Researcher: How does a small helical protein cover a hydrophobic patch while accommodating the charges around its rim? That is the problem posed by this site on the RCK N-terminal domain of the Trk system potassium uptake protein TrkA homolog from Archaeoglobus fulgidus.

The target sequence is: TRRVTIFGAGTIGSYTAKILAKGMTSVKLIESSMERCEALSGELEGVRIVCGDATDIEFLIEEEIGKSDAVLAATESDEKNLLISLLSKNLGARIAIAKVEKREYVKLFEAVGVDVAL

The starting minibinder, of 65 residues, is: DELEEKVEKILAGLLATLLVLYFRYREVEERGEATEEEEEEIEELEREAEEGYEEYLEAREEELA

Here is the predicted structure of the unmutated complex.
Amino acid sequence: TRRVTIFGAGTIGSYTAKILAKGMTSVKLIESSMERCEALSGELEGVRIVCGDATDIEFLIEEEIGKSDAVLAATESDEKNLLISLLSKNLGARIAIAKVEKREYVKLFEAVGVDVAL
Amino acid sequence: DELEEKVEKILAGLLATLLVLYFRYREVEERGEATEEEEEEIEELEREAEEGYEEYLEAREEELA
Repeated sequence: TRRVTIFGAGTIGSYTAKILAKGMTSVKLIESSMERCEALSGELEGVRIVCGDATDIEFLIEEEIGKSDAVLAATESDEKNLLISLLSKNLGARIAIAKVEKREYVKLFEAVGVDVAL
Repeated sequence: DELEEKVEKILAGLLATLLVLYFRYREVEERGEATEEEEEEIEELEREAEEGYEEYLEAREEELA
């Protein structure tokens, strides 16, 4: 079973998680807002929701992010998405996909090691 | 707002397709070969991803207009 970890439980993250959970994918959705985590509790079948700080390396190690087959960084912050992607790859995640709002950043993200920036 | 949500849902669908496509490519690489059924599935996913990307671009243009 392939492991996908998605960071950010906004529309993009939660919808992507919902779609993937219908298949043969193990989906973990990480959100830093306690309020958002509580609101989503029990709403996403087949998705494990974890509340935590994606920029905290000890948290990432504890959650075994480095064993992810893919990481999707889909928070509202381009800078945070870059950091999450690079930290996850450094810990061993096989590919990292990042959402990028500022289109001029797409090639920069890819140049520094993000596998796909959209 | 309604346009923003539309764009986000289209992007979510595209991202899911790309992830499944990546996993299929990897499964083939691990075995060194693709079955006929896997080749057909990969081609379908590739078409879906291309269509999804075009849909994303169109929806984004509408949002910015």

Modeller: All structures and outcomes here come from computation, with no experimental measurement. The binder's first helix lies across a target helix bearing I12, Y15, I19 and L20 and strands bearing V4, L72, I95, I97 and L118. Target R2, D69 and R94 form a charged edge. Each variant is made from, and compared with, the current lead, initially the starting design.

Researcher: What does L11->Q/L15->Y/A16->G/E27->A do? Binder L11 touches target I12 and L118, L15 meets target L72 and L118, A16 meets target I19 and L20, and E27 pairs with target R2.

Modeller: It is about level by the score, so the lead stays. Q11 and Y15 both hydrogen-bond to the backbone of target L118, and Y15 also reaches target I12, I97 and K99. G16 and A27 only graze the target, so gains and losses may cancel.

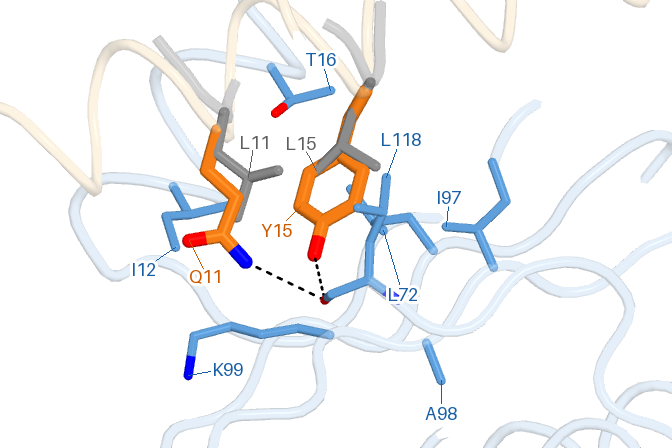
Binder L15->Y and L11->Q near target I12, L72, I97 and L118, with old side chains gray, new ones orange and target residues blue. Only one of the repeated predictions is pictured each time, with dashes for its possible hydrogen bonds; only those that persist from model to model count as bonds in the text.

Researcher: And E2->P/L15->I/F23->K/E27->S? Besides changing L15 and E27, it replaces binder E2, which has no steady contact, and F23, which rests on target R2, V4, D69 and A70.

Modeller: This is computed to be strongly unfavorable, and the binder cannot be placed reliably. Lysine near target R2 and V4 could bring repulsion and a poorly solvated charge, but no replacement is isolated.

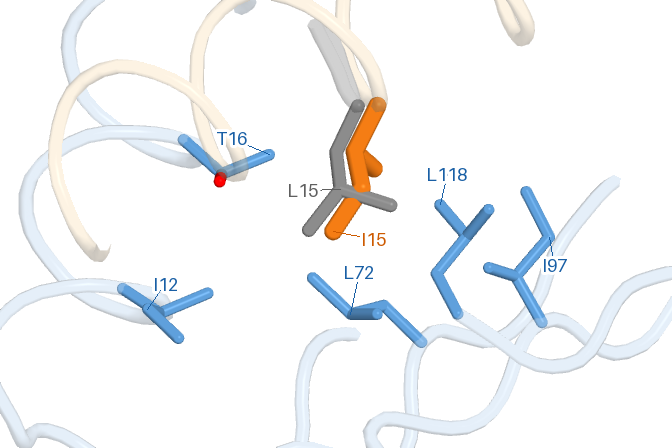
Binder L15->I near target L72, I97 and L118.

Researcher: What about E8->L/L15->Q/A16->T/F23->D? Binder E8 hydrogen-bonds to target T11 and touches I12, while the others supply the packing already described.

Modeller: It is far inferior by the score, with no dependable bound arrangement. Making several nonpolar contacts polar probably raises the cost of shedding water, though losing the E8 hydrogen bond could also contribute.

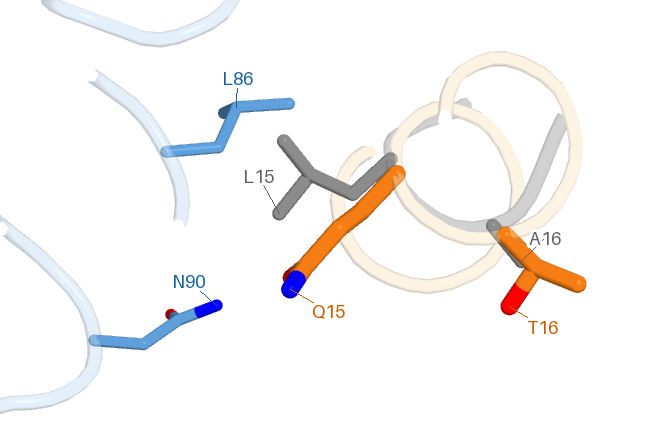
Binder L15->Q and A16->T with target L86 and N90, the old binder laid onto the new pose.

Researcher: Binder R26 lies against target R94, positive beside positive. How does R26->E fare?

Modeller: The result is essentially neutral, and it is not kept. E26 forms salt bridges with target R2 and R94, and binder E30 also pairs with R94. Such pairs may only repay the cost of taking their charges partly out of water.

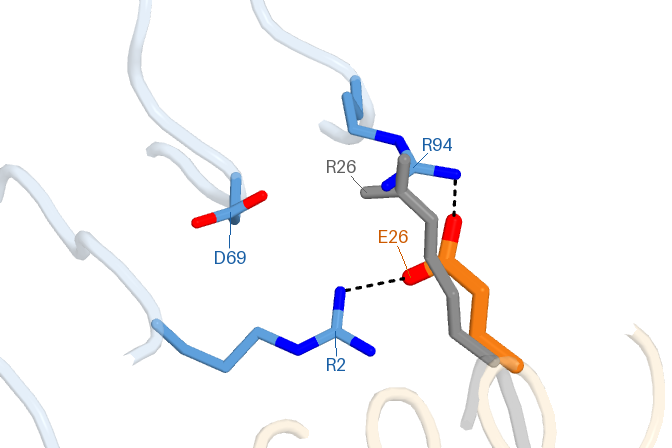
Binder R26->E near target R2, D69 and R94.

Researcher: Binder Y22 rests on target I95. What happens with Y22->G?

Modeller: It is computed to be very unfavorable, and no reliable complex emerges. Glycine removes the side chain and tends to destabilize helices, and either effect could be responsible.

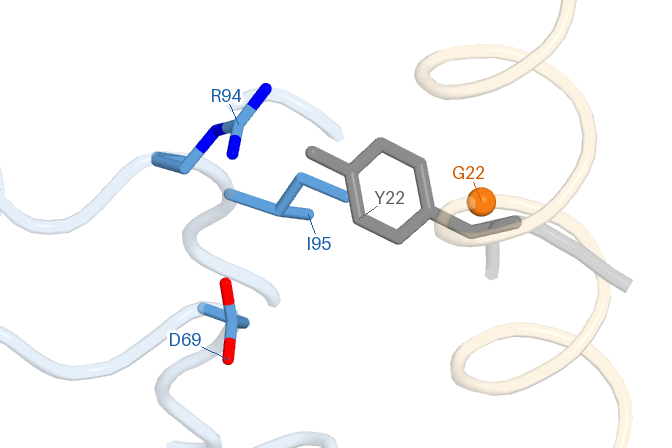
Binder Y22->G near target D69, R94 and I95.

Researcher: And Y22->Q, at that same contact with target I95?

Modeller: That comes out about even, leaving the lead unchanged. Q22 touches target I95 and V116, while binder L19 loses target L20. Apparently the ring is not essential for matching the starting design.

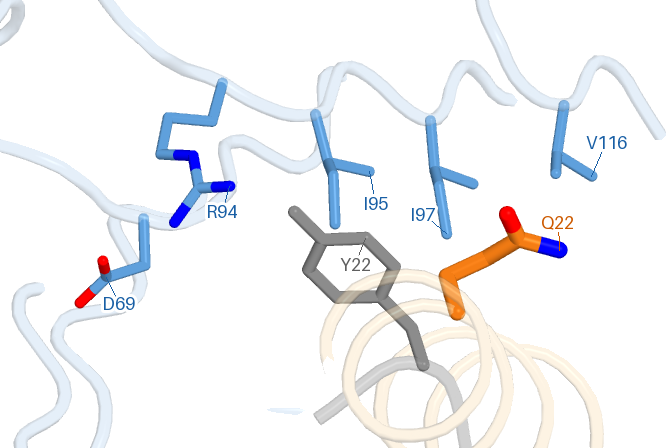
Binder Y22->Q near target I95, I97 and V116.

Researcher: What does E8->N do, given the glutamate's hydrogen bond to target T11?

Modeller: The variant is inferior by the score. N8 still touches target T11 and I12, but the hydrogen bond disappears and binder L11 loses target L118. The shorter side chain may lack the reach to make that bond.

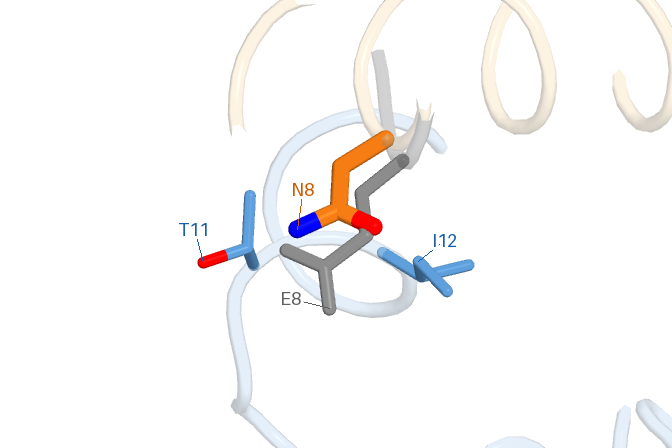
Binder E8->N near target T11 and I12.

Researcher: Binder K9 lies along target Y15 and hydrogen-bonds to it. What about K9->D?

Modeller: The computed effect is strongly unfavorable, and the binder's position becomes uncertain. Aspartate lacks lysine's long carbon chain for lying against a ring, reverses the charge and suits helices less well. Any of these could matter.

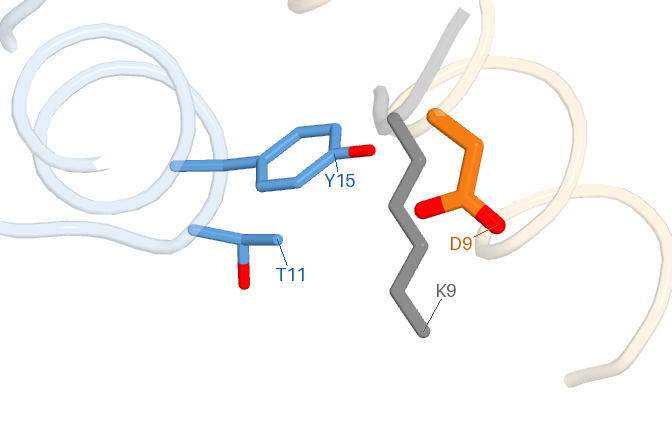
Binder K9->D near target T11 and Y15.

Researcher: Back at the binder tyrosine on target I95, how does Y22->L compare?

Modeller: By the score it is inferior. L22 reaches target I95, I97 and V116, yet binder L11 loses target L118 and binder L19 loses target L20. Since glutamine is tolerated here, leucine's branched shape may be the difficulty. Hydrophobicity alone seems insufficient.

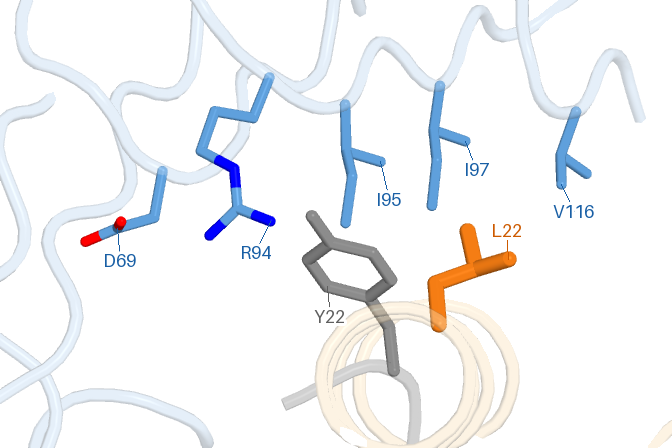
Binder Y22->L near target I95, I97 and V116.

Researcher: Consider Y22->A/F23->D/R26->M/R60->K. The first three touch target I95, V4 and the charged edge. Binder R60, on the second helix, touches target R103 and hydrogen-bonds to the backbone of target E101.

Modeller: Together they are computed to be highly unfavorable. A22 retains target I95, M26 spreads over target D69, R94 and I95, and K60 scarcely reaches E101. D23 pairs with target R2, but gives up V4 and A70 and sits near the negative D69. Losing the phenyl ring is a plausible cause, though not a separable one.

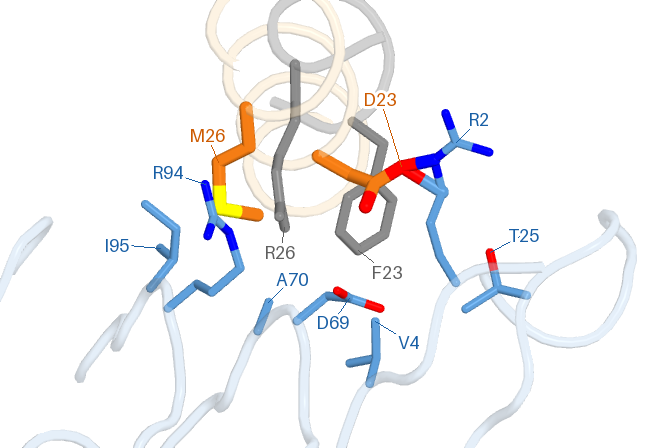
Binder F23->D and R26->M near target R2, V4, D69, R94 and I95.

Researcher: What of I10->V/L11->Q/A16->G/R26->L? Binder I10 has no steady contact, L11 touches target I12 and L118, A16 touches target I19 and L20, and R26 touches target R94.

Modeller: This combination is inferior by the score. Q11 again bonds to the backbone of target L118, G16 makes little contact, and L26 meets target R2 and R94. Binder E8 loses its hydrogen bond and E27 its salt bridge. Q11 and G16 also occur in the neutral first variant, so the accompanying replacements presumably make the difference.

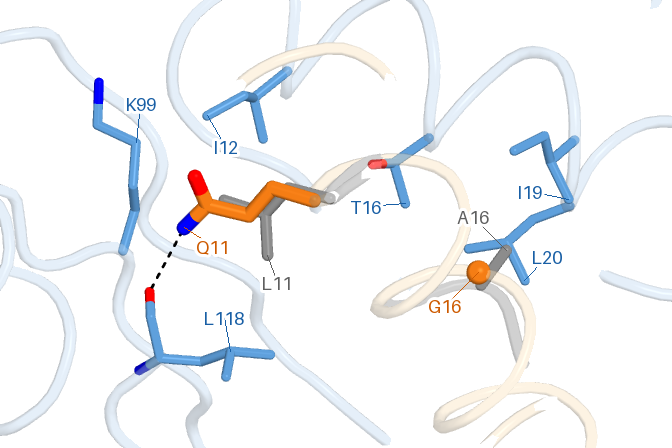
Binder L11->Q and A16->G near target I12, I19, L20 and L118.

Researcher: Binder L19 sits against target L20 and I97. What follows from L19->E?

Modeller: It is far inferior by the score, without a trustworthy placement on the target. The likely reason is the cost of burying a carboxylate among hydrocarbon side chains, which cannot replace its bonds to water.

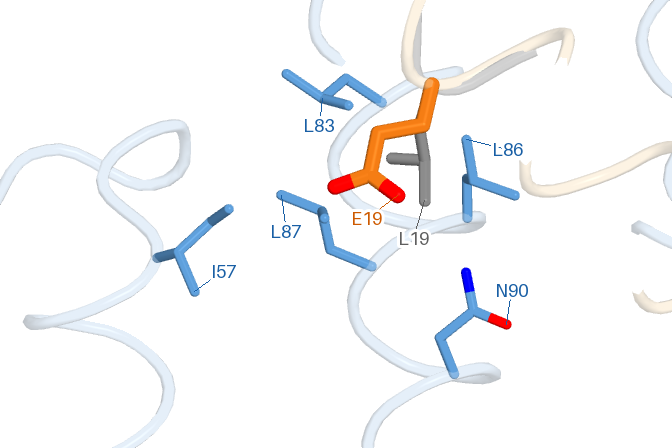
Binder L19->E with target I57, L83, L86, L87 and N90, the old binder laid onto the new pose.

Researcher: And L14->I, where the binder's leucine only brushes target L118?

Modeller: It is computed to be unfavorable. I14 remains just as marginal, while binder E8 loses its hydrogen bond to target T11 and some packing appears elsewhere. The local contacts do not explain the result.

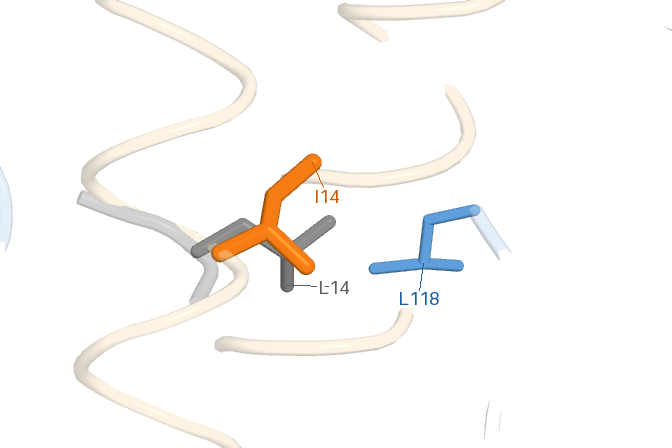
Binder L14->I near target L118.

Researcher: How about L15->I/Y22->F/R26->M? Binder L15 touches target L72 and L118, Y22 touches target I95, and R26 touches target R94.

Modeller: This variant is far superior by the score and becomes the current lead. I15 keeps target L72, F22 covers target I95 and V116, and M26 lies across target R2, D69, R94 and I95. Binder L14 gains target L118, and binder E30 pairs with target R94. Methionine plausibly relieves repulsion while adding flexible packing, and phenylalanine keeps a flat ring without a hydroxyl to desolvate. None earns sole credit, and I15 and M26 each appear in much inferior variants that also replace binder F23.

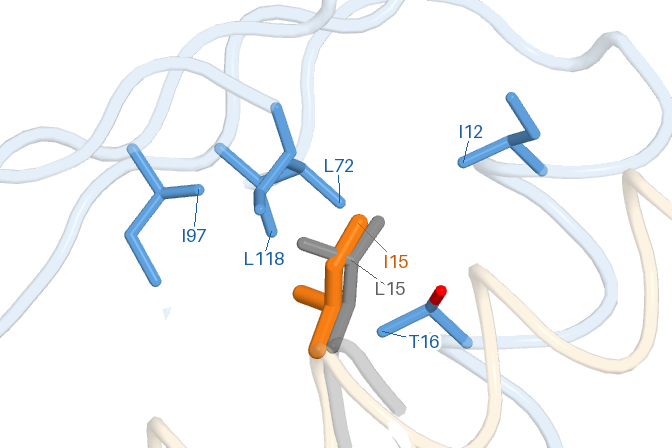
Binder L15->I near target I12, T16, L72, I97 and L118.

Researcher: From that lead, what does E5->N/F23->M/E30->Y/R60->D do? Binder E5 has no steady partner, F23 covers target R2, V4, D69 and A70, E30 pairs with target R2 and R94, and R60 touches target R103.

Modeller: It is computed to be strongly unfavorable. M23 keeps the ring's partners and adds target I95, and N5 grazes target T11. Y30 and D60 make no lasting contact, and binder M26 loses target R2 and R94. The lost salt bridges, the lost ring or both may account for it.

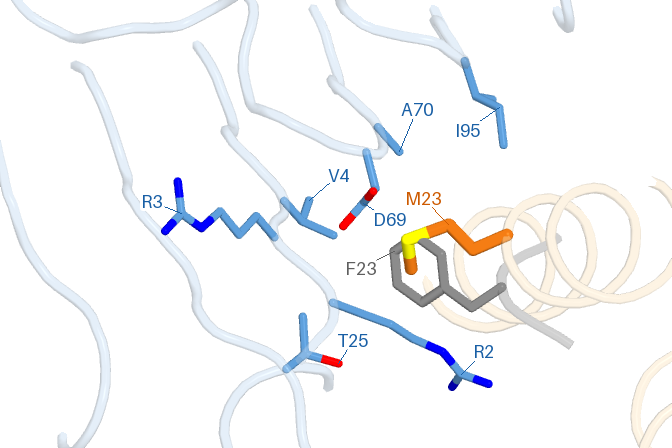
Binder F23->M near target R2, V4, D69, A70 and I95.

Researcher: Binder G13 hardly reaches target I19. What about G13->R?

Modeller: It is slightly superior by the score and is carried forward. R13 rests against target I19, probably using the carbon portion of its side chain. Replacing glycine may also steady the helix.

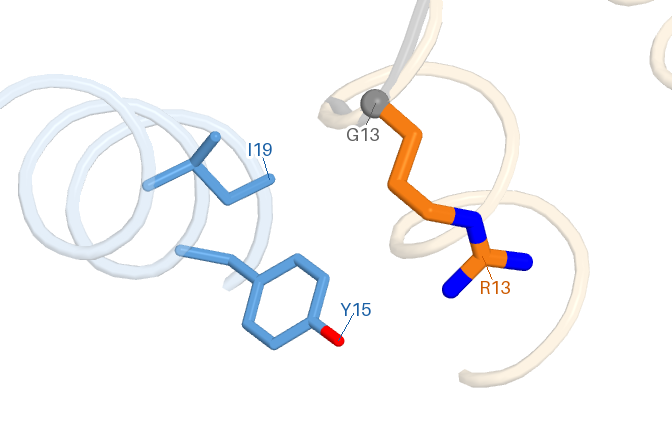
Binder G13->R near target Y15 and I19.

Researcher: In this lead, binder E27 only skims target R2. What does E27->A do alone?

Modeller: There is no appreciable change, so E27 stays. Alanine skims target R2 as well, suggesting that this glutamate contributes little here.

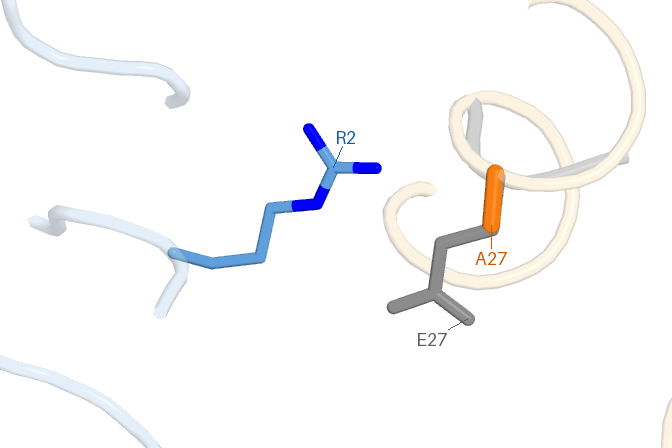
Binder E27->A near target R2.

Researcher: And E5->V/L19->I/Y56->W/E58->R? Binder E5 and E58 lack steady contacts, L19 touches target L20 and I97, and Y56 grazes target R103 and L118.

Modeller: The set is computed to be slightly favorable and becomes the current lead. Binder I19 keeps target L20 and I97 and adds V4 and A70, while W56 settles on target L118. V5 only brushes target T11, R58 has no steady partner, and binder I15 loses a contact with target I97. Fuller nonpolar packing may explain the small gain, but the contributions cannot be separated.

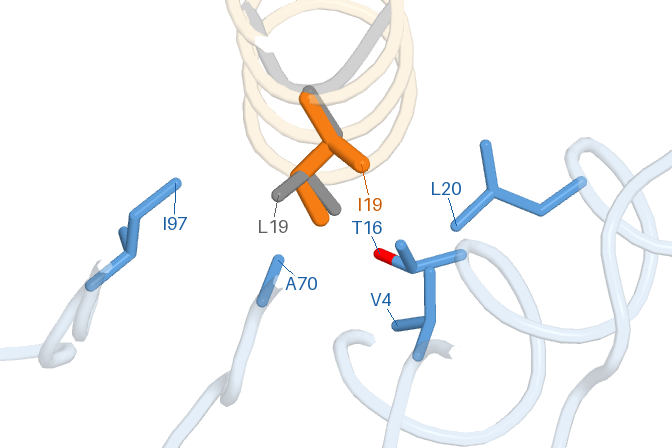
Binder L19->I near target V4, L20, A70 and I97.

Researcher: Which design is best overall?

Modeller: That lead, which carries E5->V/G13->R/L15->I/L19->I/Y22->F/R26->M/Y56->W/E58->R. It is far superior to the start by the score, and its interface is predicted with confidence.

Its sequence is: DELEVKVEKILARLIATLIVLFFRYMEVEERGEATEEEEEEIEELEREAEEGYEEWLRAREEELA

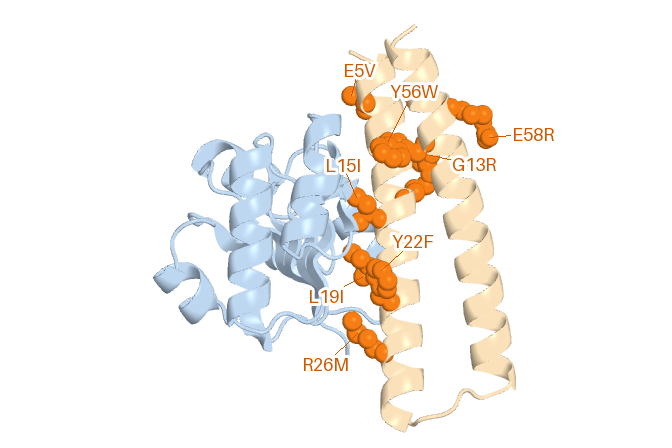
The whole final complex, with the target pale blue, the binder pale orange and side chains that differ from the start as orange spheres.

Researcher: What does this target want from a binder?

Modeller: The predictions favor a helix with a continuous nonpolar face. Small binder residues A12 and A16 fit against the target helix, while aliphatic L11, I15 and I19 cover the strands. Binder F22 lies on target I95, I97 and V116, F23 covers target V4 and A70, and uncharged M26 spans the charged edge. Support for I15, F22 and M26 applies to them as a group.

Around that face, they favor long polar side chains: binder E8 bonding to target T11, K9 on target Y15, R13 on target I19, and E30 pairing with target R2 and R94. On the second helix, aromatic Y53 and W56 meet target L118.

They argue against an acid at binder position 9 or 19, asparagine at 8, isoleucine at 14, and glycine or leucine at 22. Every variant replacing binder F23 is far inferior, though always with other replacements present, so keeping that ring is prudent. Extra salt bridges or contacts do not by themselves improve predicted binding, and the side chain's shape appears to matter along with its polarity.